# Reading a two-helix minibinder against adenylate cyclase, one change at a time

The surface in question is a mixed one. Part of it is greasy, built from leucine, alanine and phenylalanine side chains on the target's helices and the loops beside them. Around that lie loops carrying acidic residues, plus an arginine. The target is an adenylate cyclase from Pseudomonadota, an enzyme class that makes cyclic AMP from ATP. The binder is a 70-residue minibinder that covers this patch with two helices.

Structures and outcomes alike are computed predictions; nothing here has been tested in the lab.

Target sequence: MAVEIERKFLVISDGWRAGADAGRILRQGYVAHDGDASVRVRLSGNEAWLTVKSGRTGLVRDEFEYAIPAADAAEMLDRLCADRVVGKTRYRVPHDGKVWEVDVFAGAVEGLILAEVEMHSVDERFDLPDWVGGEVTNDPRFRNSAIALLQGFETAD

Starting design: MSEEEKEKERKERYYRLMGALVLSVYDYLMAGYSEKKLKKIYKKAKKKAKNDEIKSIEELKEYIKEEVNQ

Computed backbone of the complex, before any changes:
């Protein structure tokens, strides 16, 4: 069932781009967020989702995700998420039998690139691509909710 | 070094510095430092990292530390 096991890394070079798909633009924001849970809205093209996640850190988190009308998501992002909306382009990048998701962030955090890879188990070993750097899987500062907080930094002047 | 190699190194350095910038500013924010002040510091630090005025994680951390304490 819906238990995701993922590792997350900083991306430190452009080596992934040659193997990447065309990417898709994602806008997402948080309607509610505290230490116990978060409620996220994500919009991509004409598709949108409402996601409830546990507040736990680490590899494994509870996730409940529901398709919602794109128009409702757009309104939620505009009215309920303030200036803490994350814009990013997500690419799918095959590498050594796995498909990585590489997020290129826009706005205030432009220059930040993160990569995620789904795993079969918490102890799974695999070779890391040479374009990743430090692992940030257990670092709450690189959750999208934390990144969203910084998006307002350039608009406040 | 060719112009292409210089640009590649500049971009890769910037990616690393942005990771460190996010870490540093977030830590000060969670420690209760002024959000308004941190917004100004963030904007300046990012610009300096992009312009090669700050070229290492150590320089970035020291810059932020000095600015926070003014």
């Amino acid at each position: 069932m819906a238990v995701e096991i993922e590792r997350k890394f900083l991306v430190i070079s452009d080596g992934w781009r040659a193997g990447a798909d065309a990417g898709r633009i994602l806008r997402q924001g948080y309607v509610a967020h505290d230490g116990d849970a978060s409620v996220r809205v994500r919009l991509s093209g004409n598709e949108a989702w409402l996601t409830v996640k546990s507040g736990r850190t680490g590899l494994v988190r509870d996730e409940f995700e529901y398709a919602i009308p794109a128009a409702d998501a757009a309104e939620m992002l505009d009215r309920l998420c303030a200036d803490r909306v994350v814009g990013k382009t997500r690419y799918r990048v095959p590498h050594d039998g796995k498909v990585w998701e590489v997020d290129v962030f826009a706005g205030a955090v432009e220059g930040l690139i993160l990569a995620e890879v789904e795993m079969h188990s918490v102890d799974e070993r695999f070779d890391l691509p040479d374009w990743v750097g430090g692992e940030v899987t257990n670092d709450p500062r690189f959750r999208n909710s934390a990144i969203a907080l910084l998006q307002g930094f350039e608009t406040a002047d | 070094m060719s112009e292409e190699e210089k640009e590649k190194e500049r971009k890769e350095r910037y990616y690393r510095l942005m990771g460190a910038l996010v870490l540093s500013v977030y830590d000060y924010l969670m420690a209760g430092y002024s959000e308004k002040k941190l917004k100004k510091i963030y904007k300046k630090a990012k610009k300096k990292a992009k312009n090669d005025e700050i070229k290492s994680i150590e320089e970035l951390k020291e810059y932020i530390k000095e600015e926070v304490n003014q």

In the starting design, the binder's helix 1 ran past the target's Asp14 loop, Glu110, and the greasy area around Phe142 and Leu150. Helix 2 covered the target's Ala108 and Phe153 and placed several lysines near acidic residues. Each design below was compared with the incumbent, meaning the best design up to that point.

## Tyr42 to Phe

Tyr42 sits on the binder's helix 2. In the starting design it packed against the target's Ala108 and Phe153, and its side chain hydrogen-bonded to the backbone of Ala108. The change to Phe removed only the hydroxyl.

Predicted binding was stronger, so this design became the incumbent. Phe42 kept both packing contacts and added the target's Val109, while the binder's Leu38 now packed against Phe153. The hydrogen bond was gone, as was a salt bridge from the binder's Lys46 to the target's Glu154. A plausible reading is that a fully nonpolar ring suits these greasy neighbors better.

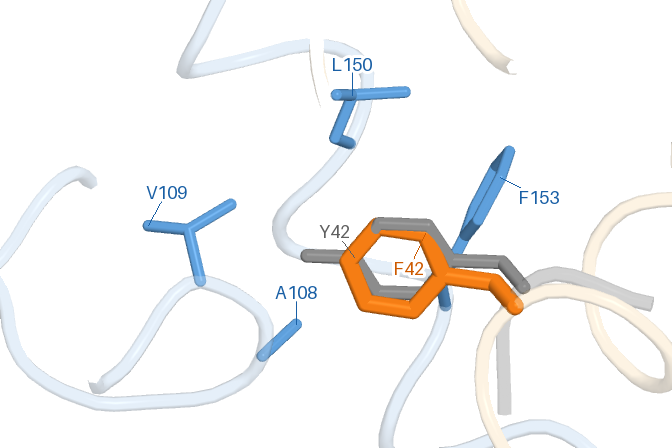
Tyr42 to Phe, with the old side chain in gray, the new one in orange, and the target's Ala108, Val109, Leu150 and Phe153 in blue. Only one of the repeated predictions is pictured each time, with dashes for its possible hydrogen bonds; some don't hold up in repeat predictions, and the text doesn't count them.

## Arg16 to Lys

Arg16, on the binder's helix 1, lay against the target's Ile12. The change to Lys kept the positive charge on a different side chain.

The design was predicted to bind about as well as the incumbent, which stayed in place. Lys16 still packed against Ile12. Both residues offer a long chain and the same charge, which probably explains why little moved.

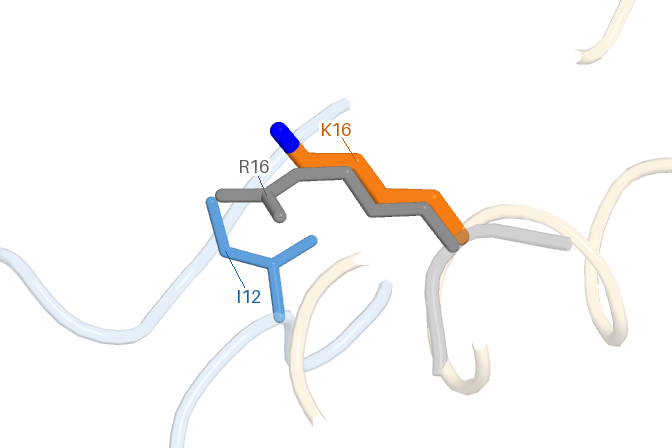
Arg16 to Lys, shown with the target's Ile12.

## Glu12 to Asp

Glu12, also on helix 1, packed against the target's Ser13. Asp carries the same negative charge on a shorter side chain.

This design was predicted to bind worse, and the incumbent was kept. Asp12 still packed against Ser13, and the binder's Lys43 even gained a hydrogen bond to the backbone of the target's Thr155. The contacts therefore do not explain the loss.

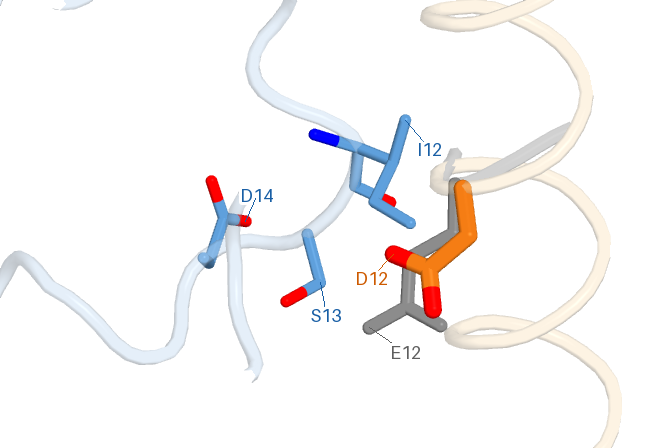
Glu12 to Asp, shown with the target's Ile12, Ser13 and Asp14.

## Tyr14 to Leu

Tyr14 on helix 1 did two jobs at the target's Glu110: its side chain hydrogen-bonded to both the backbone and the side chain there. It also packed against the target's Gly111. Leu is nonpolar and can make no side-chain hydrogen bonds.

Predicted binding was far weaker, and the incumbent stood. Leu14 held no lasting contact with the target. The binder's Lys46 also let go of Glu110 and formed a salt bridge with the target's Glu154 instead. The likely cause is the loss of polar contact with Glu110.

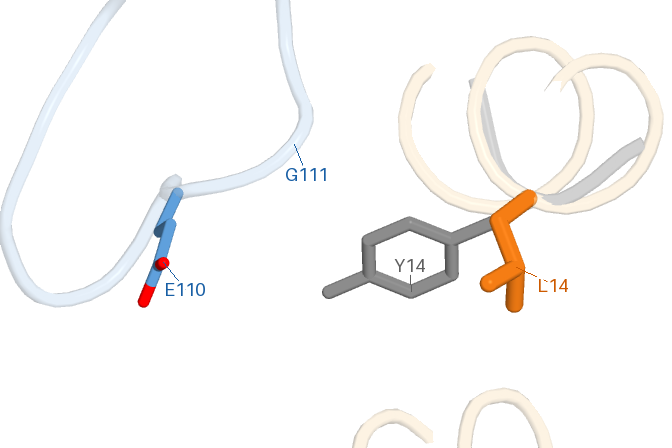
Tyr14 to Leu, shown with the target's Glu110 and Gly111.

## Lys46 to Asp

In the incumbent, Lys46 on helix 2 packed against the target's Glu110, formed a salt bridge with it, and hydrogen-bonded to the backbone of Ala108. Asp reverses the charge and shortens the side chain.

The design was predicted to bind far worse and was not carried forward. Asp46 made no steady contact. The binder's Tyr14 lost its bond to the Glu110 side chain and its packing on Gly111, and Lys43 lost its packing on the target's Glu154. A gain, the binder's Met18 against the target's Leu112, did not make up for this. Putting a negative charge near Glu110 probably caused repulsion where there had been attraction.

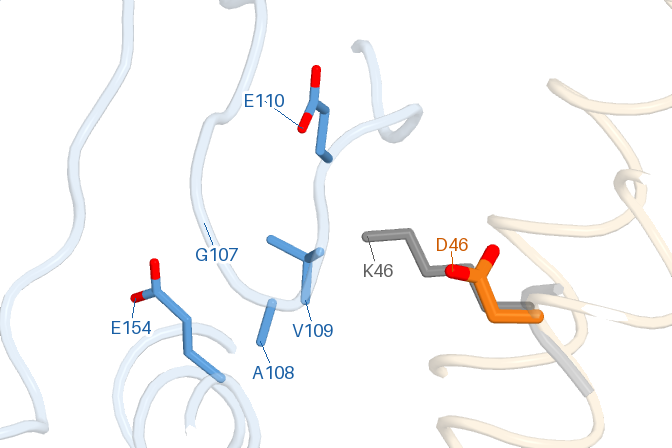
Lys46 to Asp, shown with the target's Gly107, Ala108, Val109, Glu110 and Glu154.

## Lys43 to Tyr

Lys43 on helix 2 packed against the target's Glu154 and hydrogen-bonded to the backbone of Glu154 and Ala156. The change to Tyr swapped a flexible charged chain for an aromatic ring.

There was no real difference in predicted binding, and the incumbent remained. Tyr43 touched the target's Glu154 and Asp157 only lightly. Since several contacts disappeared at little predicted cost, the lysine's bonds here were probably not contributing much.

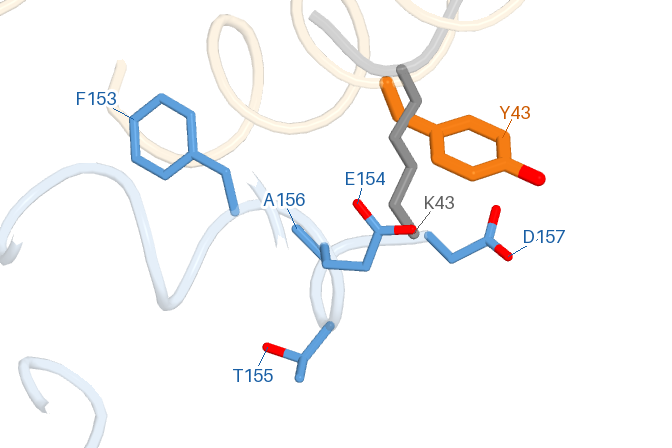
Lys43 to Tyr, shown with the target's Phe153, Glu154, Thr155, Ala156 and Asp157.

## Tyr14 to Arg

This change returned to Tyr14 and its hydrogen bonds with the target's Glu110. Unlike Leu, Arg is polar and positively charged, so on paper it could pair with that glutamate.

Predicted binding was again far weaker, leaving the incumbent unchanged. Arg14 found no stable partner on the target. The binder's Lys46 and Lys50 both lost their salt bridges to Glu110, though Met18 gained packing on the target's Leu112. Crowding another positive charge among those lysines may have hurt. With Leu and Arg both failing, neither greasiness nor charge alone appears to replace the tyrosine.

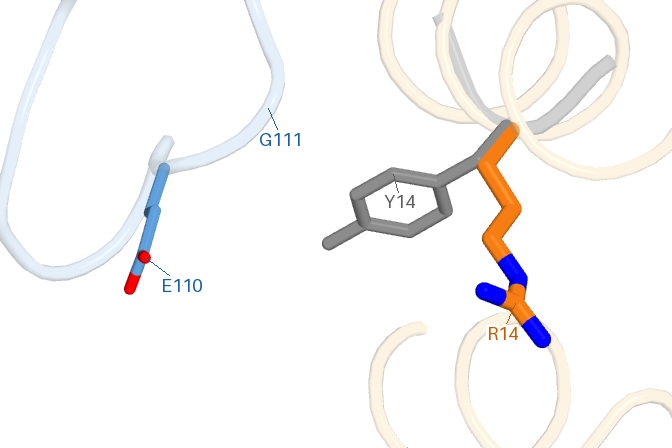
Tyr14 to Arg, shown with the target's Glu110 and Gly111.

## Leu38 to Phe

Leu38 on helix 2 packed against the target's Phe153, a contact that had appeared with Phe42. The change to Phe put a larger, aromatic side chain in its place.

The design was predicted to bind worse than the incumbent, which was retained. Phe38 only grazed Phe153, and the binder's Lys43 lost its packing on the target's Glu154, while Glu12 picked up contact with Ile12. The bulkier ring probably fits less well here than leucine.

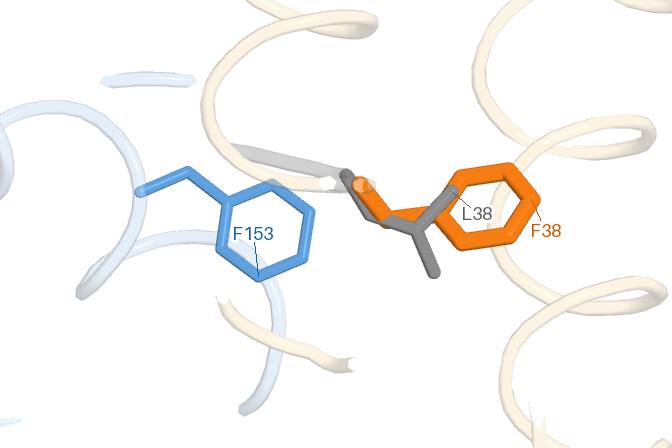
Leu38 to Phe, shown with the target's Phe153.

## Tyr15 to Arg

Tyr15 on helix 1 packed against the target's Ile12, Ser13, Asp14 and Ile113, and hydrogen-bonded to Asp14. Arg gave up the ring for a long, positively charged chain.

Predicted binding was weaker, and the incumbent kept its place. Arg15 formed a salt bridge with Asp14 and still packed against Ile12 and Ile113, but it lost its packing on Ser13 and Asp14. The binder's Lys11 lost its own salt bridge with Asp14. Arg15 also sat close to the target's Arg17, and that like-charge pairing is a likely part of the cost.

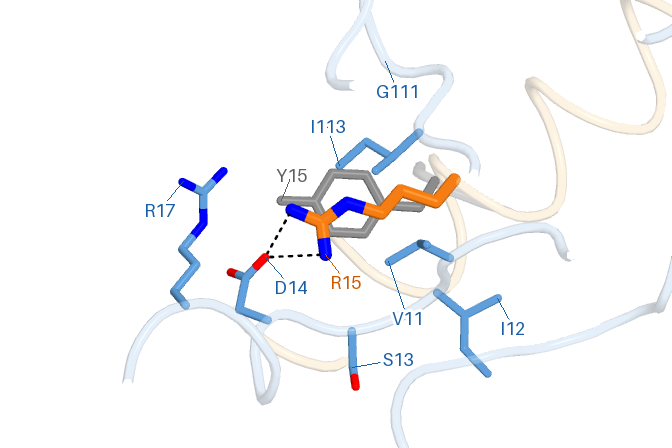
Tyr15 to Arg, shown with the target's Val11, Ile12, Ser13, Asp14, Arg17, Gly111 and Ile113.

## Val22 to Lys

Val22 on helix 1 packed against the target's Phe142 and Leu150, in the greasy part of the site. The change to Lys introduced a longer side chain with a positive charge.

The design was predicted to bind far worse, so the incumbent went on unchanged. The prediction did not settle on a trustworthy placement of the binder, so new contacts cannot be read from it. A charge facing two nonpolar side chains is the likely problem.

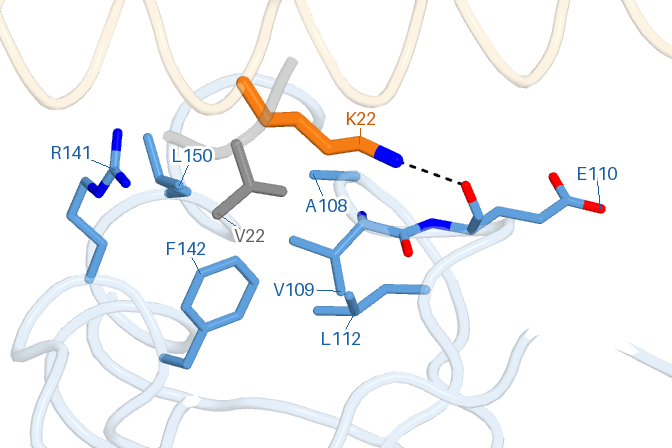
Val22 to Lys, shown with the target's Ala108, Val109, Glu110, Leu112, Arg141, Phe142 and Leu150.

## Leu29 to Phe

Leu29 on helix 1 made only slight contact with the target's Leu150 and Phe153 in the incumbent. Phe kept the position nonpolar but made it larger.

Predicted binding was weaker, and the incumbent was not replaced. Phe29 packed against the target's Leu149, a firmer contact than the leucine had. The contacts alone do not account for the loss, though the added bulk may have been awkward to fit.

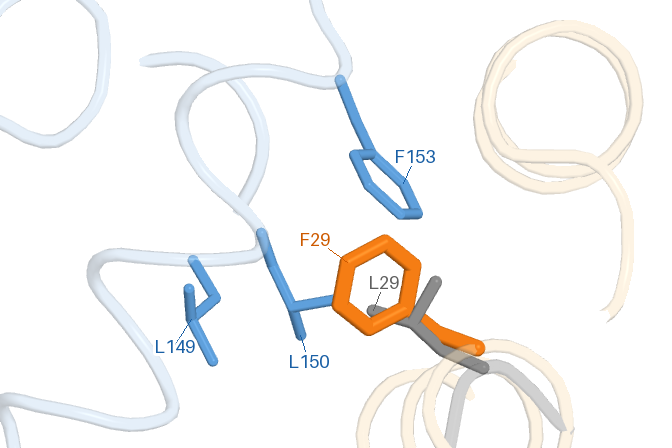
Leu29 to Phe, shown with the target's Leu149, Leu150 and Phe153.

## Lys50 to Phe

Lys50 on helix 2 formed a salt bridge with the target's Glu110. The change to Phe removed the charge and added an aromatic ring.

The design was predicted to bind worse, and the incumbent held. Phe50 made no lasting contact with the target, and the binder's Lys43 lost its packing on Glu154. The missing charge pair with Glu110 is the simplest explanation.

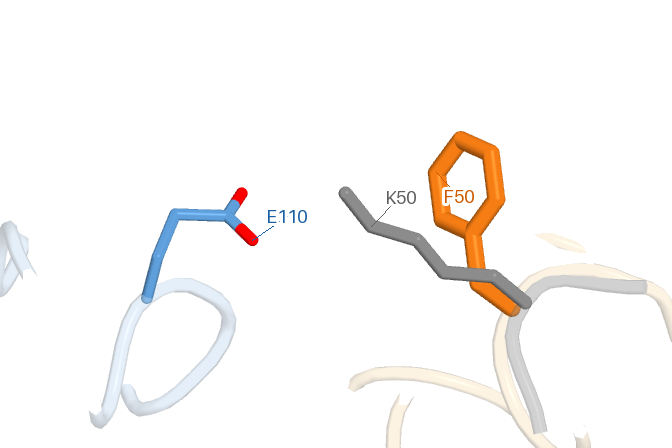
Lys50 to Phe, shown with the target's Glu110.

## Tyr15 to Phe

Here Tyr15 kept its ring and lost only its hydroxyl, the same change made earlier at position 42. In the incumbent, the tyrosine packed against the target's Ile12, Ser13, Asp14 and Ile113 and hydrogen-bonded to Asp14.

This design was predicted to bind far worse and was set aside. No reliable placement emerged, so its contacts are unknown. Losing the polar link to Asp14 is a reasonable suspect. Arg kept a link to Asp14 but lacked the ring, and it also lost ground, so both features of tyrosine may matter.

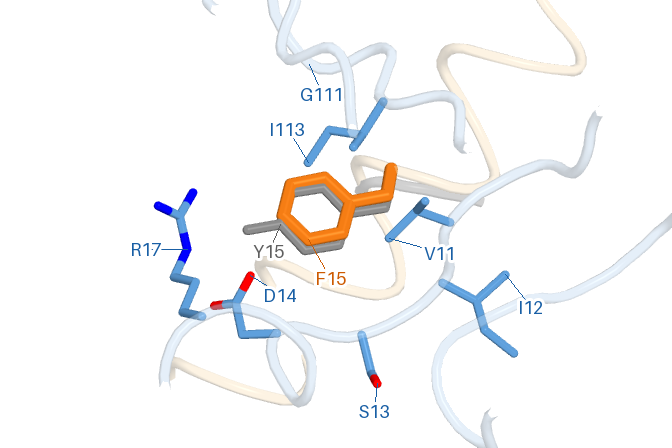
Tyr15 to Phe, shown with the target's Val11, Ile12, Ser13, Asp14, Arg17, Gly111 and Ile113.

## Leu29 to Asp

Leu29, with its light contact to the target's Leu150 and Phe153, was changed this time to a smaller, negatively charged residue.

Predicted binding was far weaker, and the incumbent stayed. Asp29 made no steady contact with the target. A charge beside leucine and phenylalanine side chains is probably unfavorable, even where the original contact was slight.

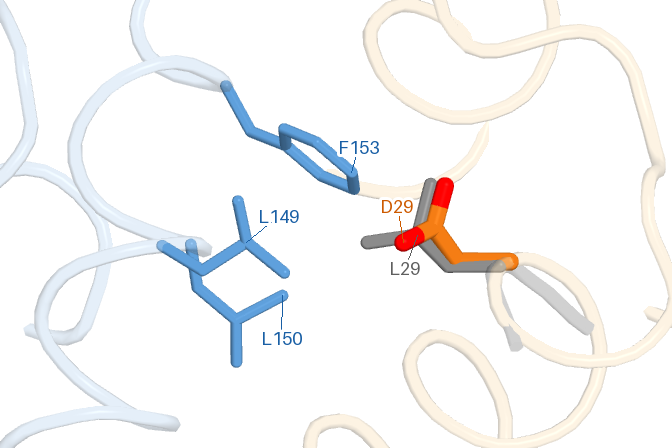
Leu29 to Asp, shown with the target's Leu149, Leu150 and Phe153.

## Leu23 to Ala

Leu23 on helix 1 packed against the target's Arg141 and Phe142. Ala is also nonpolar but much smaller.

The design was predicted to bind far better and became the new incumbent, carrying both Phe42 and Ala23. Ala23 still packed against Arg141 and Phe142, so the listed contacts do not explain so large a gain. The smaller side chain may relieve crowding, but that is only a guess.

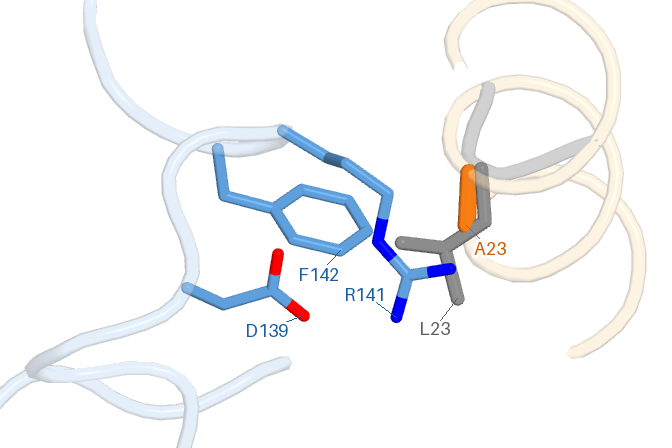
Leu23 to Ala, shown with the target's Asp139, Arg141 and Phe142.

## Ser24 to Ile

Ser24, next along helix 1, had no steady contact with the target. Ile is larger and nonpolar.

Predicted binding was essentially level, so the incumbent with Phe42 and Ala23 was kept. Ile24 did not reach the target either, which fits the lack of effect.

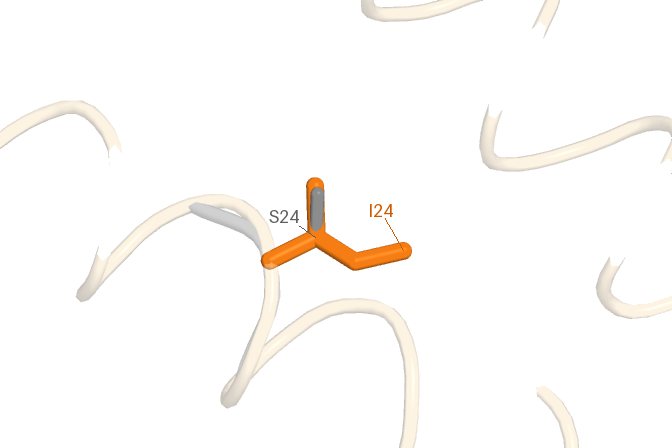
Ser24 to Ile, with no target residue close enough to be drawn.

## The final design

The best design overall was the one with Tyr42 to Phe and Leu23 to Ala. It is predicted to bind far better than the starting design, and its interface was predicted with confidence.

Final design: MSEEEKEKERKERYYRLMGALVASVYDYLMAGYSEKKLKKIFKKAKKKAKNDEIKSIEELKEYIKEEVNQ

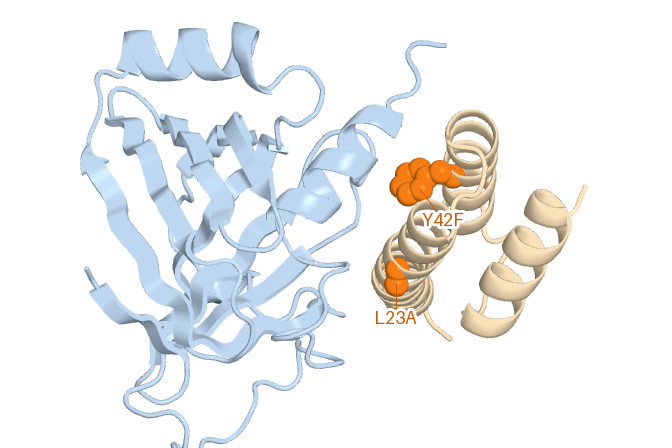
The whole final complex, with the target in pale blue, the binder in pale orange, and the side chains that differ from the start as orange spheres.

## What this target wants from a binder

The predictions favor a tyrosine at binder position 14, where it hydrogen-bonds with the target's Glu110; neither Leu nor Arg could stand in. They also favor tyrosine at 15, which combines packing around Ile12 and Ile113 with a hydrogen bond to Asp14.

Near Glu110, positive charge on helix 2 looks useful. Lys46 should not become acidic, and Lys50 did better than a phenylalanine. More positive charge is not automatically good, as Arg14 and Arg15 showed.

Against the target's greasy residues, the predictions favor nonpolar side chains of the right size: Val22 over lysine, Leu29 over aspartate or phenylalanine, Leu38 over phenylalanine, and Phe42 over tyrosine. At position 23, small Ala was strongly preferred to Leu, for reasons the contacts leave open. Glu12 was preferred to Asp, also without a clear cause.

Positions 16, 24 and 43 tolerated the single change tried at each, so they look like freer places to vary. The main things to avoid are charges facing the greasy patch, acid near Glu110, and the assumption that a bigger side chain or an extra contact means stronger predicted binding.